# Designing a minibinder for a Parvibaculum sulfotransferase family protein

The target is a sulfotransferase family 2 domain-containing protein from Parvibaculum sp.

Target sequence: MNFLAKKAGRFFRPSPQARALKRMPLEAINHNFHIIPKLGIVYAAIPKVGCSMIKAALFRFHGDDTPKTMKQIHNVAGQPWEHVTDHGLAAMLERIGRRELKAVAFVRNPYARVLSCYLNQFDTSGMKVIPEGFRARRKQLLGDPDRVPTFDEFLDAVGRQSTYEMNGHWRPQAEQLLWGDISYDFVGRLENFDEEIGRLSGIAGHDLEPYFQKESGTRFVSAGKRLGEFYTPDITEKVRRIYAADFEAFGYDTTLP

Starting binder: MEEVRKFIDQNQGNPKKIKALIKKLLASGMSKKAIEYLVLEVIFDSDEDVMENFRKLKKELLD

Predicted complex (target, then binder):
């Protein structure tokens, strides 16, 4: 075999960086992956899986307990930890692969997560107004900013996108975690959040519980309580198909909970 | 108005604080429809419990 055939790409494995960039653009990776040297971890954040609350706790761990807007919580430039663009994507992936940093994430039942996205960003049923955020999101995905889509219509529109094109709020969790390309030391289930924080604290070697004290009650309950209201057999099958990788990767039961 | 939006955004996970704010806005003469728009526009891209918390408050105070 000559070296030209090797250089034609047939015998070259894509680098870990090249594989990651085929799944998500660099800016999305930089936004989602939080490199936290003080804890020896990389936290991979997924929308609708408690990322705002976890980031707020990370601010408190870094000595910043000031109230924050969602923009302030998610703004890369304002976060007192490292990001992919500080040292490069390949460097982060190498540090994880060499186990110098432990990769950690939270995941959520795919039926509840995608319903949460619909209820929160598309469903103004019972409201007298349609704020601009809802209108813009509907226009982008569905083309009609003024009509409340059904959950079925929302899922059909989502299912027509490639996973690369999807907004992070409904992109499969397996894609956002670069599942298969990153080996995770911890994957917590949002449904068991308080227990999972204890497990995460063990992984990080720091008691993280004090930084998660909430003034309000439960934060992740409503979509899980409304599954029967929105899921028909046909809709259930659509979610199984669109999010098959999440059910497989994280071991969620494919029957509706 | 910007200060109110910031307060809602910073406290969206605390239904007691949001409830107290809605009561103050009503007392100041802001219409129920305007209050609904203001809160929804701010919490649009948040956690599901935030939206559900507001649906409960809307039913109690704005319907």
């Amino acid at each position: 075999m000559n070296f030209l055939a090797k250089k034609a790409g047939r015998f070259f494995r894509p680098s870990p960086q090249a594989r990651a960039l085929k799944r998500m653009p660099l800016e999305a990776i930089n936004h989602n992956f939080h490199i936290i040297p003080k804890l020896g971890i990389v936290y991979a954040a997924i929308p609708k899986v408690g990322c705002s609350m976890i980031k707020a706790a990370l601010f408190r761990f870094h000595g910043d307990d000031t109230p924050k807007t969602m923009k302030q919580i998610h703004n890369v430039a304002g976060q007192p930890w490292e990001h992919v663009t500080d040292h490069g994507l390949a460097a982060m992936l190498e540090r994880i692969g060499r186990r110098e940093l432990k990769a950690v994430a939270f995941v959520r039942n795919p039926y509840a997560r995608v319903l949460s996205c619909y209820l929160n960003q598309f469903d103004t049923s019972g409201m007298k107004v349609i704020p601009e955020g809802f209108r813009a999101r509907r226009k982008q995905l569905l083309g009609d900013p003024d009509r409340v889509p059904t959950f079925d219509e929302f899922l059909d529109a989502v299912g027509r996108q490639s996973t690369y094109e999807m907004n992070g709020h409904w992109r499969p969790q397996a894609e956002q975690l670069l599942w298969g390309d990153i080996s995770y030391d911890f994957v917590g289930r949002l449904e068991n959040f308080d227990e999972e924080i204890g497990r995460l604290s063990g992984i990080a070697g720091h008691d993280l519980e004090p930084y998660f004290q909430k003034e309000s009650g439960t934060r992740f309950v409503s979509a899980g309580k409304r599954l029967g209201e929105f899921y028909t057999p046909d809709i259930t099958e659509k979610v199984r198909r669109i999010y098959a990788a999440d059910f497989e990767a994280f071991g969620y039961d494919t029957t509706l909970p | 108005m910007e200060e109110v939006r910031k307060f809602i955004d910073q406290n969206q996970g605390n239904p007691k604080k949001i409830k107290a704010l809605i009561k103050k806005l009503l007392a100041s003469g802001m219409s129920k429809k305007a209050i609904e728009y203001l809160v929804l526009e701010v919490i649009f891209d948040s956690d599901e419990d935030v939206m559900e918390n507001f649906r409960k408050l809307k039913k109690e105070l704005l319907d």

Every structure and binding outcome here comes from computation rather than measurement.

## K6R/R55N

Problem: Binder K6 grazes target T69. Binder R55 hydrogen-bonds to the backbone of target L119 and D123 and rests on M127, near the like-charged R226. Is K6R/R55N bad news for binding?

Solution: Yes, predicted binding suffers badly, and no reliable pose emerges. Asparagine may be too short to reach that backbone, though K6R could share the blame. The starting binder remains the running best.

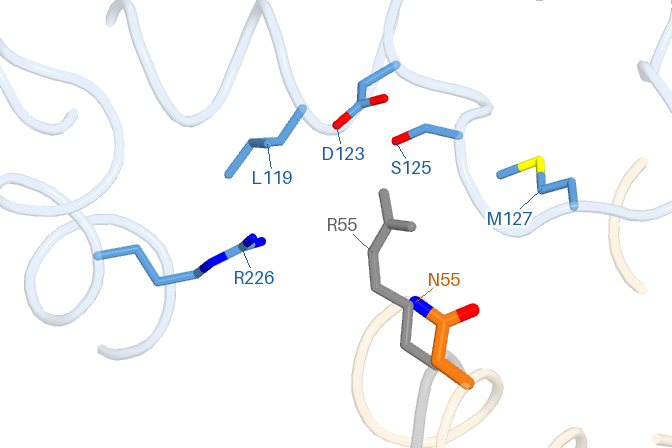
R55N near target L119, D123, M127 and R226, with the old side chain gray, the new one orange and target residues blue. Throughout, dashed lines are the polar contacts of just the one model drawn; the text follows the consensus of the predictions, so the two can differ.

## Q10L/Q12S

Problem: Binder Q10 lies against target P67, K68 and T69, and binder Q12 against M70. Does Q10L/Q12S improve, impair or maintain binding?

Solution: It likely improves predicted binding, and this design becomes the running best. L10 keeps the same neighbours, S12 lets go of target M70, and binder R55 gains a salt bridge with target D123. Leucine may suit the nonpolar parts of that loop better than glutamine.

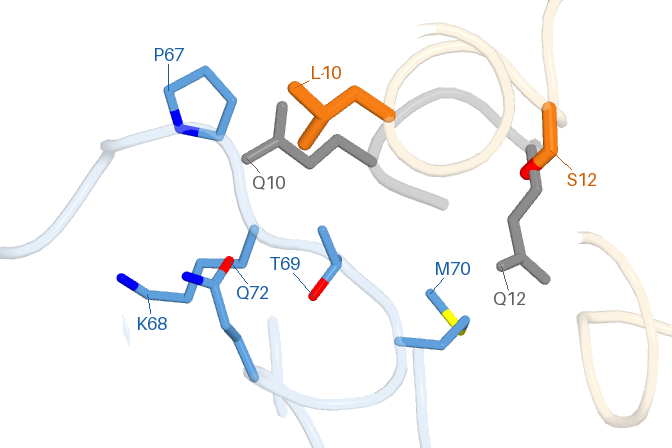
Q10L/Q12S beside target P67, K68, T69 and M70.

## S46A/V50A/K58H

Problem: Binder S46 hydrogen-bonds through its backbone to target K48 and N120, while V50 has no lasting contact. Binder K58 bonds to the backbone of target G126 and leans on M127. Would you expect S46A/V50A/K58H to help engagement?

Solution: Yes, it is predicted to help, and these swaps carry forward. A46 only brushes target K48, M70 and N120, A50 stays clear, and H58 keeps just M127. Binder K33 picks up target K128. These contacts do not readily explain the gain.

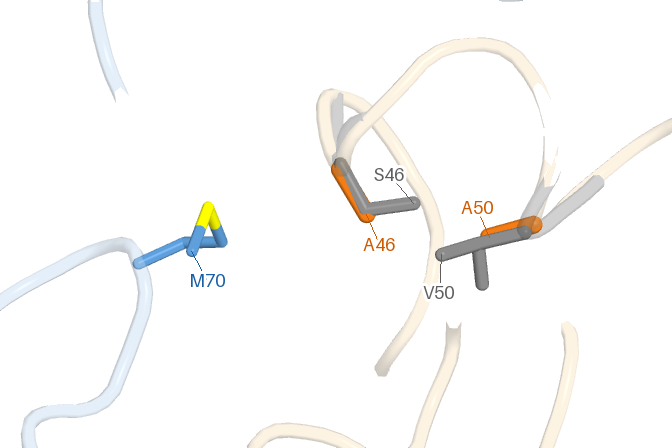
S46A/V50A with target M70.

## S12K/K33D

Problem: Binder S12 has no stable partner, and binder K33 rests on target K128 and V129. Would S12K/K33D be a gain or a loss?

Solution: Neither, by prediction, so the running best stands. K12 reaches target M70, while D33 keeps only V129. Both positions may be tolerant, or their effects may cancel.

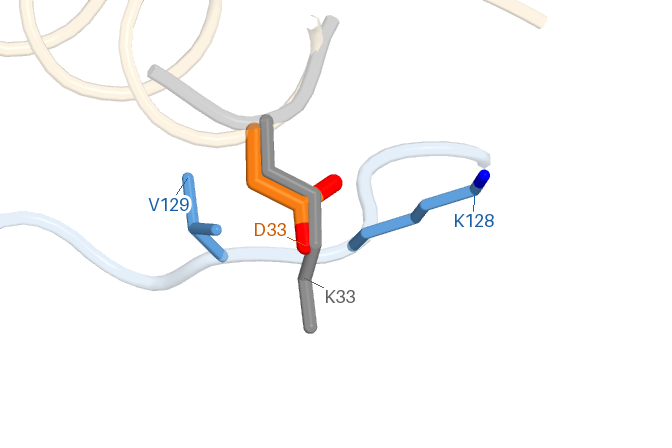
K33D beside target K128 and V129.

## E52K/L62R

Problem: Binder E52 forms a salt bridge with target R226, and binder L62 skims target K128. Does E52K/L62R spell trouble for binding?

Solution: Yes, modelled binding falls sharply, and both swaps are dropped. K52 lies against target S222 without the salt bridge, and R62 sits near target K128. Adding positive charge beside basic residues is the probable cause.

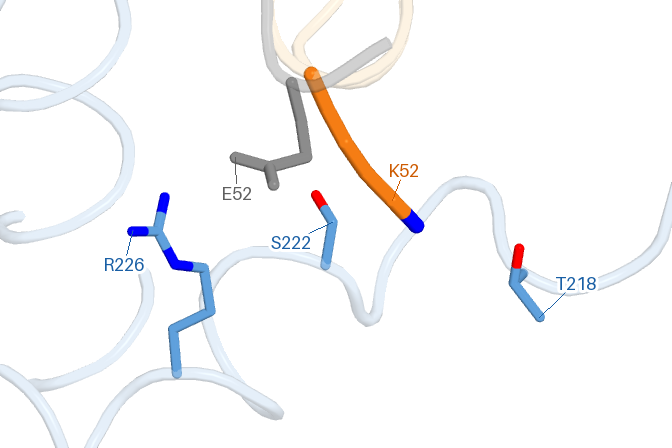
E52K near target T218, S222 and R226.

## D9Q/E41K

Problem: Binder D9 contacts target T69 and hydrogen-bonds to the M70 backbone. Binder E41 lightly touches target P131. Will D9Q/E41K improve, impair or maintain binding?

Solution: It likely impairs predicted binding severely, leaving no trustworthy pose and the running best unchanged. Losing aspartate's backbone bond or making the binder more positive could be responsible.

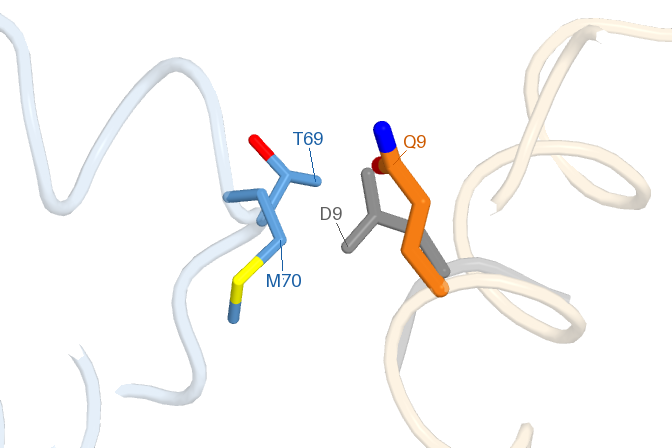
D9Q, laid onto the earlier design's pose, beside target T69 and M70.

## E36D/E48F

Problem: Binder E36 lies along target M127 to V129, bonding to the K128 and V129 backbone. Binder E48 pairs with target R108 and hydrogen-bonds to S116 and the S222 and A223 backbone. Should E36D/E48F help the binder engage?

Solution: No, it is expected to hinder engagement greatly and is discarded. D36 retains only contact with target V129, and F48 just grazes target M53 and N120. Aspartate seems too short, and phenylalanine cannot replace a carboxylate's polar bonds.

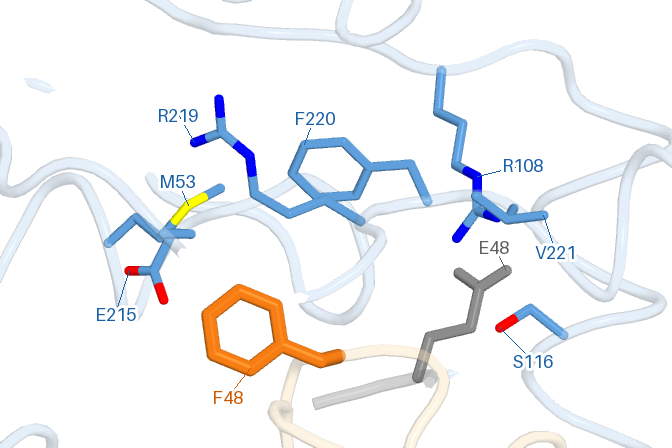
E48F among target M53, R108, S116 and F220.

## S12Q/K33E/E36M

Problem: Binder S12 is free, K33 touches target K128 and V129, and binder E36 grips their backbone. Is S12Q/K33E/E36M a gain or a loss?

Solution: A predicted loss, so the running best holds. Q12 brushes target M70, E33 keeps V129, and M36 covers M127 and V129 without hydrogen bonds. Since positions 12 and 33 tolerated earlier swaps, E36M is the leading suspect.

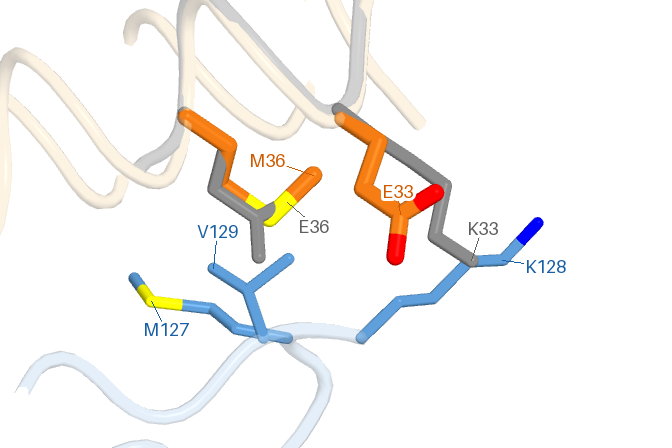
E36M/K33E beside target M127, K128 and V129.

## A46N/D49K

Problem: Binder A46 skims target K48, M70 and N120. Binder D49 lies against target R219 and hydrogen-bonds to S222. Is A46N/D49K bad news?

Solution: No, the prediction is neutral, and neither swap is kept. N46 settles on target M70, K49 only grazes R219 and S222, and binder E52 loses its bridge to target R226. The M70 contact may compensate, or those bonds may be dispensable.

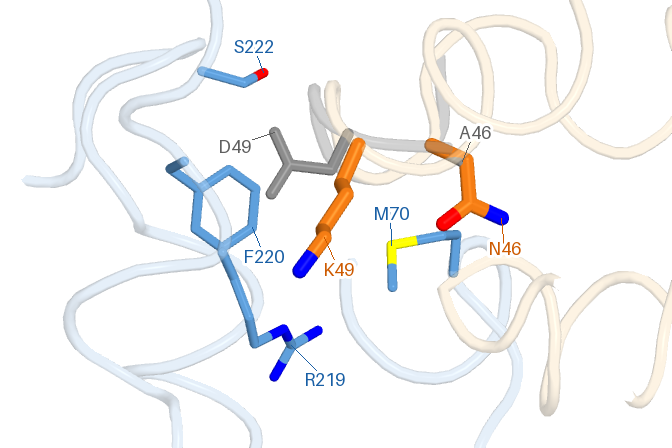
D49K/A46N near target M70, R219, F220 and S222.

## E36Q/H58K

Problem: Binder E36 bonds to the backbone of target K128 and V129, and binder H58 rests on target M127. What is your estimate for E36Q/H58K: improved, impaired or maintained binding?

Solution: Likely impaired, according to the model, so the running best stays. Q36 keeps only the bond to target K128, while K58 regains the G126 backbone. A neutral amide probably holds backbone NH groups less well than glutamate, though restoring lysine may also cost something.

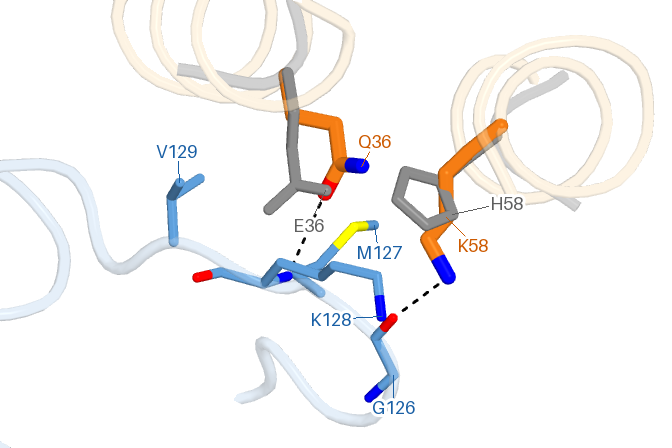
E36Q/H58K along target G126 to V129.

## G13D/K33E/A46S

Problem: Binder G13 has no steady partner, K33 meets target K128 and V129, and binder A46 brushes target K48, M70 and N120. Would you expect G13D/K33E/A46S to aid engagement?

Solution: No, predicted engagement seems unaffected, and the swaps are left behind. D13 forms a salt bridge with target R219, E33 touches K128, and the S46 backbone bonds to target K48. An exposed salt bridge may add little because water competes for both charges.

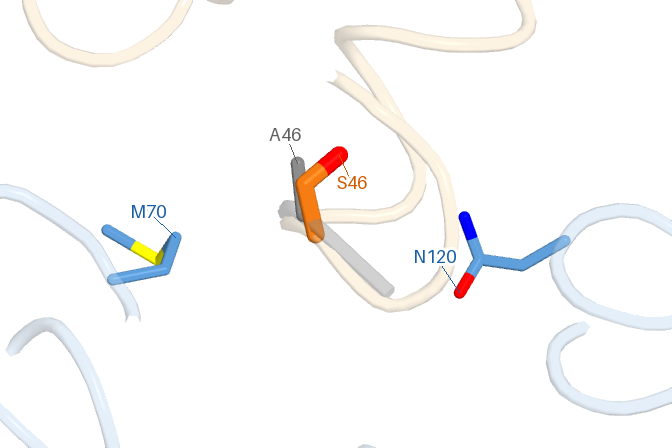
A46S near target M70 and N120.

## G13N/I43L

Problem: Binder G13 makes no lasting contact, and binder I43 grazes target N120. Would G13N/I43L bring a gain or a loss?

Solution: A predicted gain, making this the running best. N13 brushes target R219, and the L43 backbone bonds to N120. Binder E48 and D49 gain contacts at target F220, and D49 also at V221, while binder D45 loses its bonds to target Q121 and H169. The binder may be seated better, though neither swap can be credited alone.

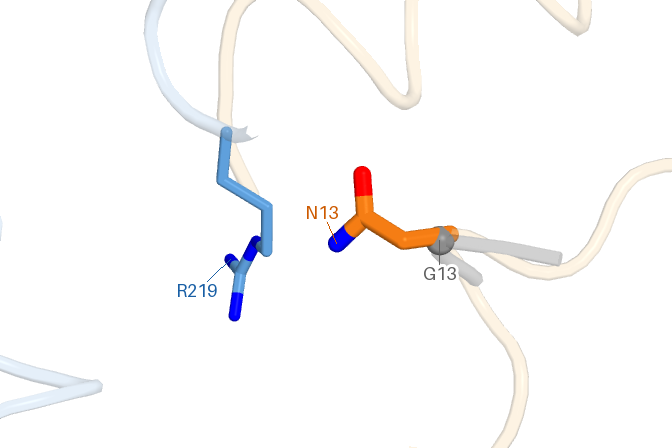
G13N near target R219.

## D9A/E52L

Problem: Binder D9 touches target T69 and bonds to the M70 backbone. Binder E52 touches target S222 and pairs with R226. Is D9A/E52L bad for binding?

Solution: Yes, computed binding suffers, and the running best stands. A9 and L52 keep those neighbours but lose the polar bonds, and binder L10 slips off target P67 and K68. Nonpolar contact appears a poor substitute for at least one of these acids.

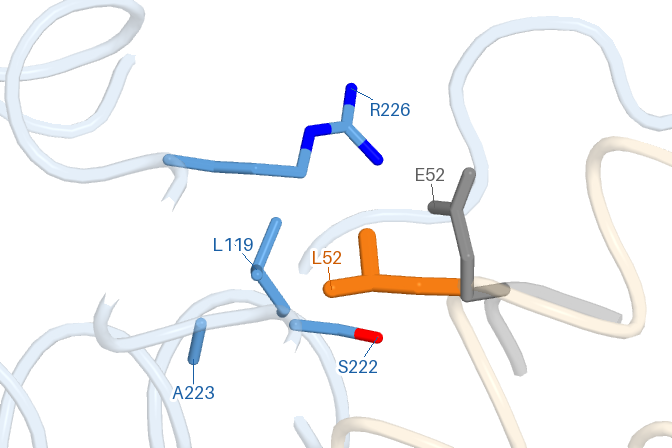
E52L near target L119, S222, A223 and R226.

## D9Q/Y37L

Problem: Binder D9 holds the backbone of target M70, and binder Y37 covers target V129 and P131. Does D9Q/Y37L improve, impair or maintain binding?

Solution: It likely impairs predicted binding and is set aside. Q9 touches only target T69, while L37 keeps tyrosine's neighbours. The missing M70 bond fits the other setbacks involving position 9, although leucine's smaller surface may contribute.

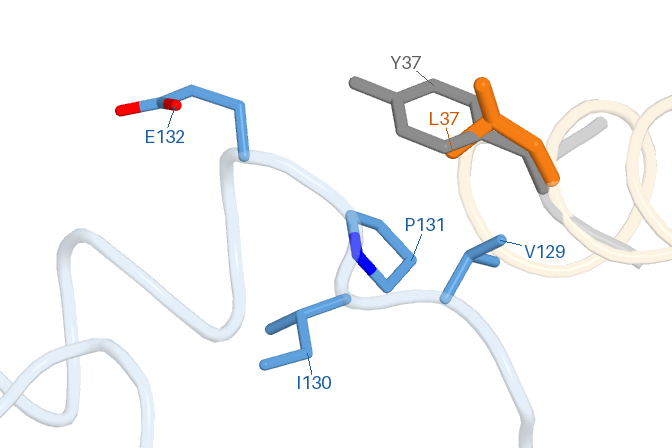
Y37L beside target V129 to E132.

## N13E/M51L

Problem: Binder N13 skims target R219, and binder M51 rests on target F134. Should N13E/M51L help engagement?

Solution: No, it is predicted to hinder it, and the running best remains. E13 finds no stable partner, while L51 touches target N120 and F134. Binder D47 loses its bridge to target R219, and binder E48 loses contact with S222 and A223. Branched leucine may shift the helix where flexible methionine fits, but N13E could also matter.

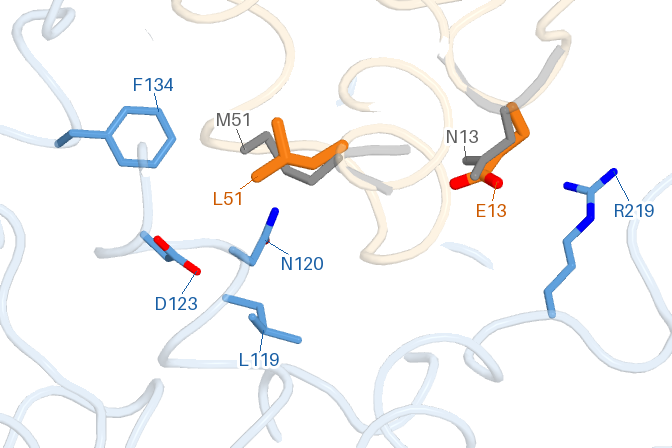
M51L/N13E near target N120, F134 and R219.

## What this target wants

The overall best design carries Q10L/Q12S/G13N/I43L/S46A/V50A/K58H and is predicted to bind far better than the start.

Final binder: MEEVRKFIDLNSNNPKKIKALIKKLLASGMSKKAIEYLVLEVLFDADEDAMENFRKLHKELLD

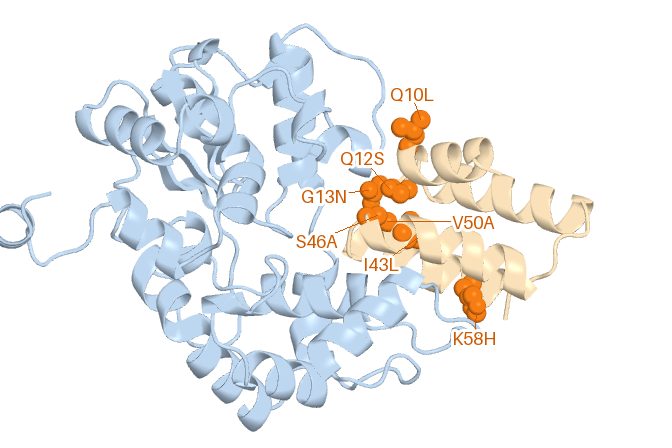
The final complex, with the target pale blue, the binder pale orange and changed side chains as orange spheres.

The predictions favor acids that meet target backbone or basic side chains: binder D9 at target M70, E36 at K128 and V129, E48 at R108 and S116, and E52 at R226. Binder R55 supplies a long hydrogen-bond donor to the target L119 and D123 backbone.

They also favor nonpolar cover: binder L10 on target P67 to T69, Y37 and L40 around P131, and F44 and M51 on F134. L40 and F44 were never varied. Binder positions 12, 33, 46 and 49 appear more forgiving.

Because swaps came in groups, individual roles remain inferences. The predictions argue against shortening E36 or R55, replacing the anchoring acids with neutral side chains, and placing positive charges beside target K128 and R226.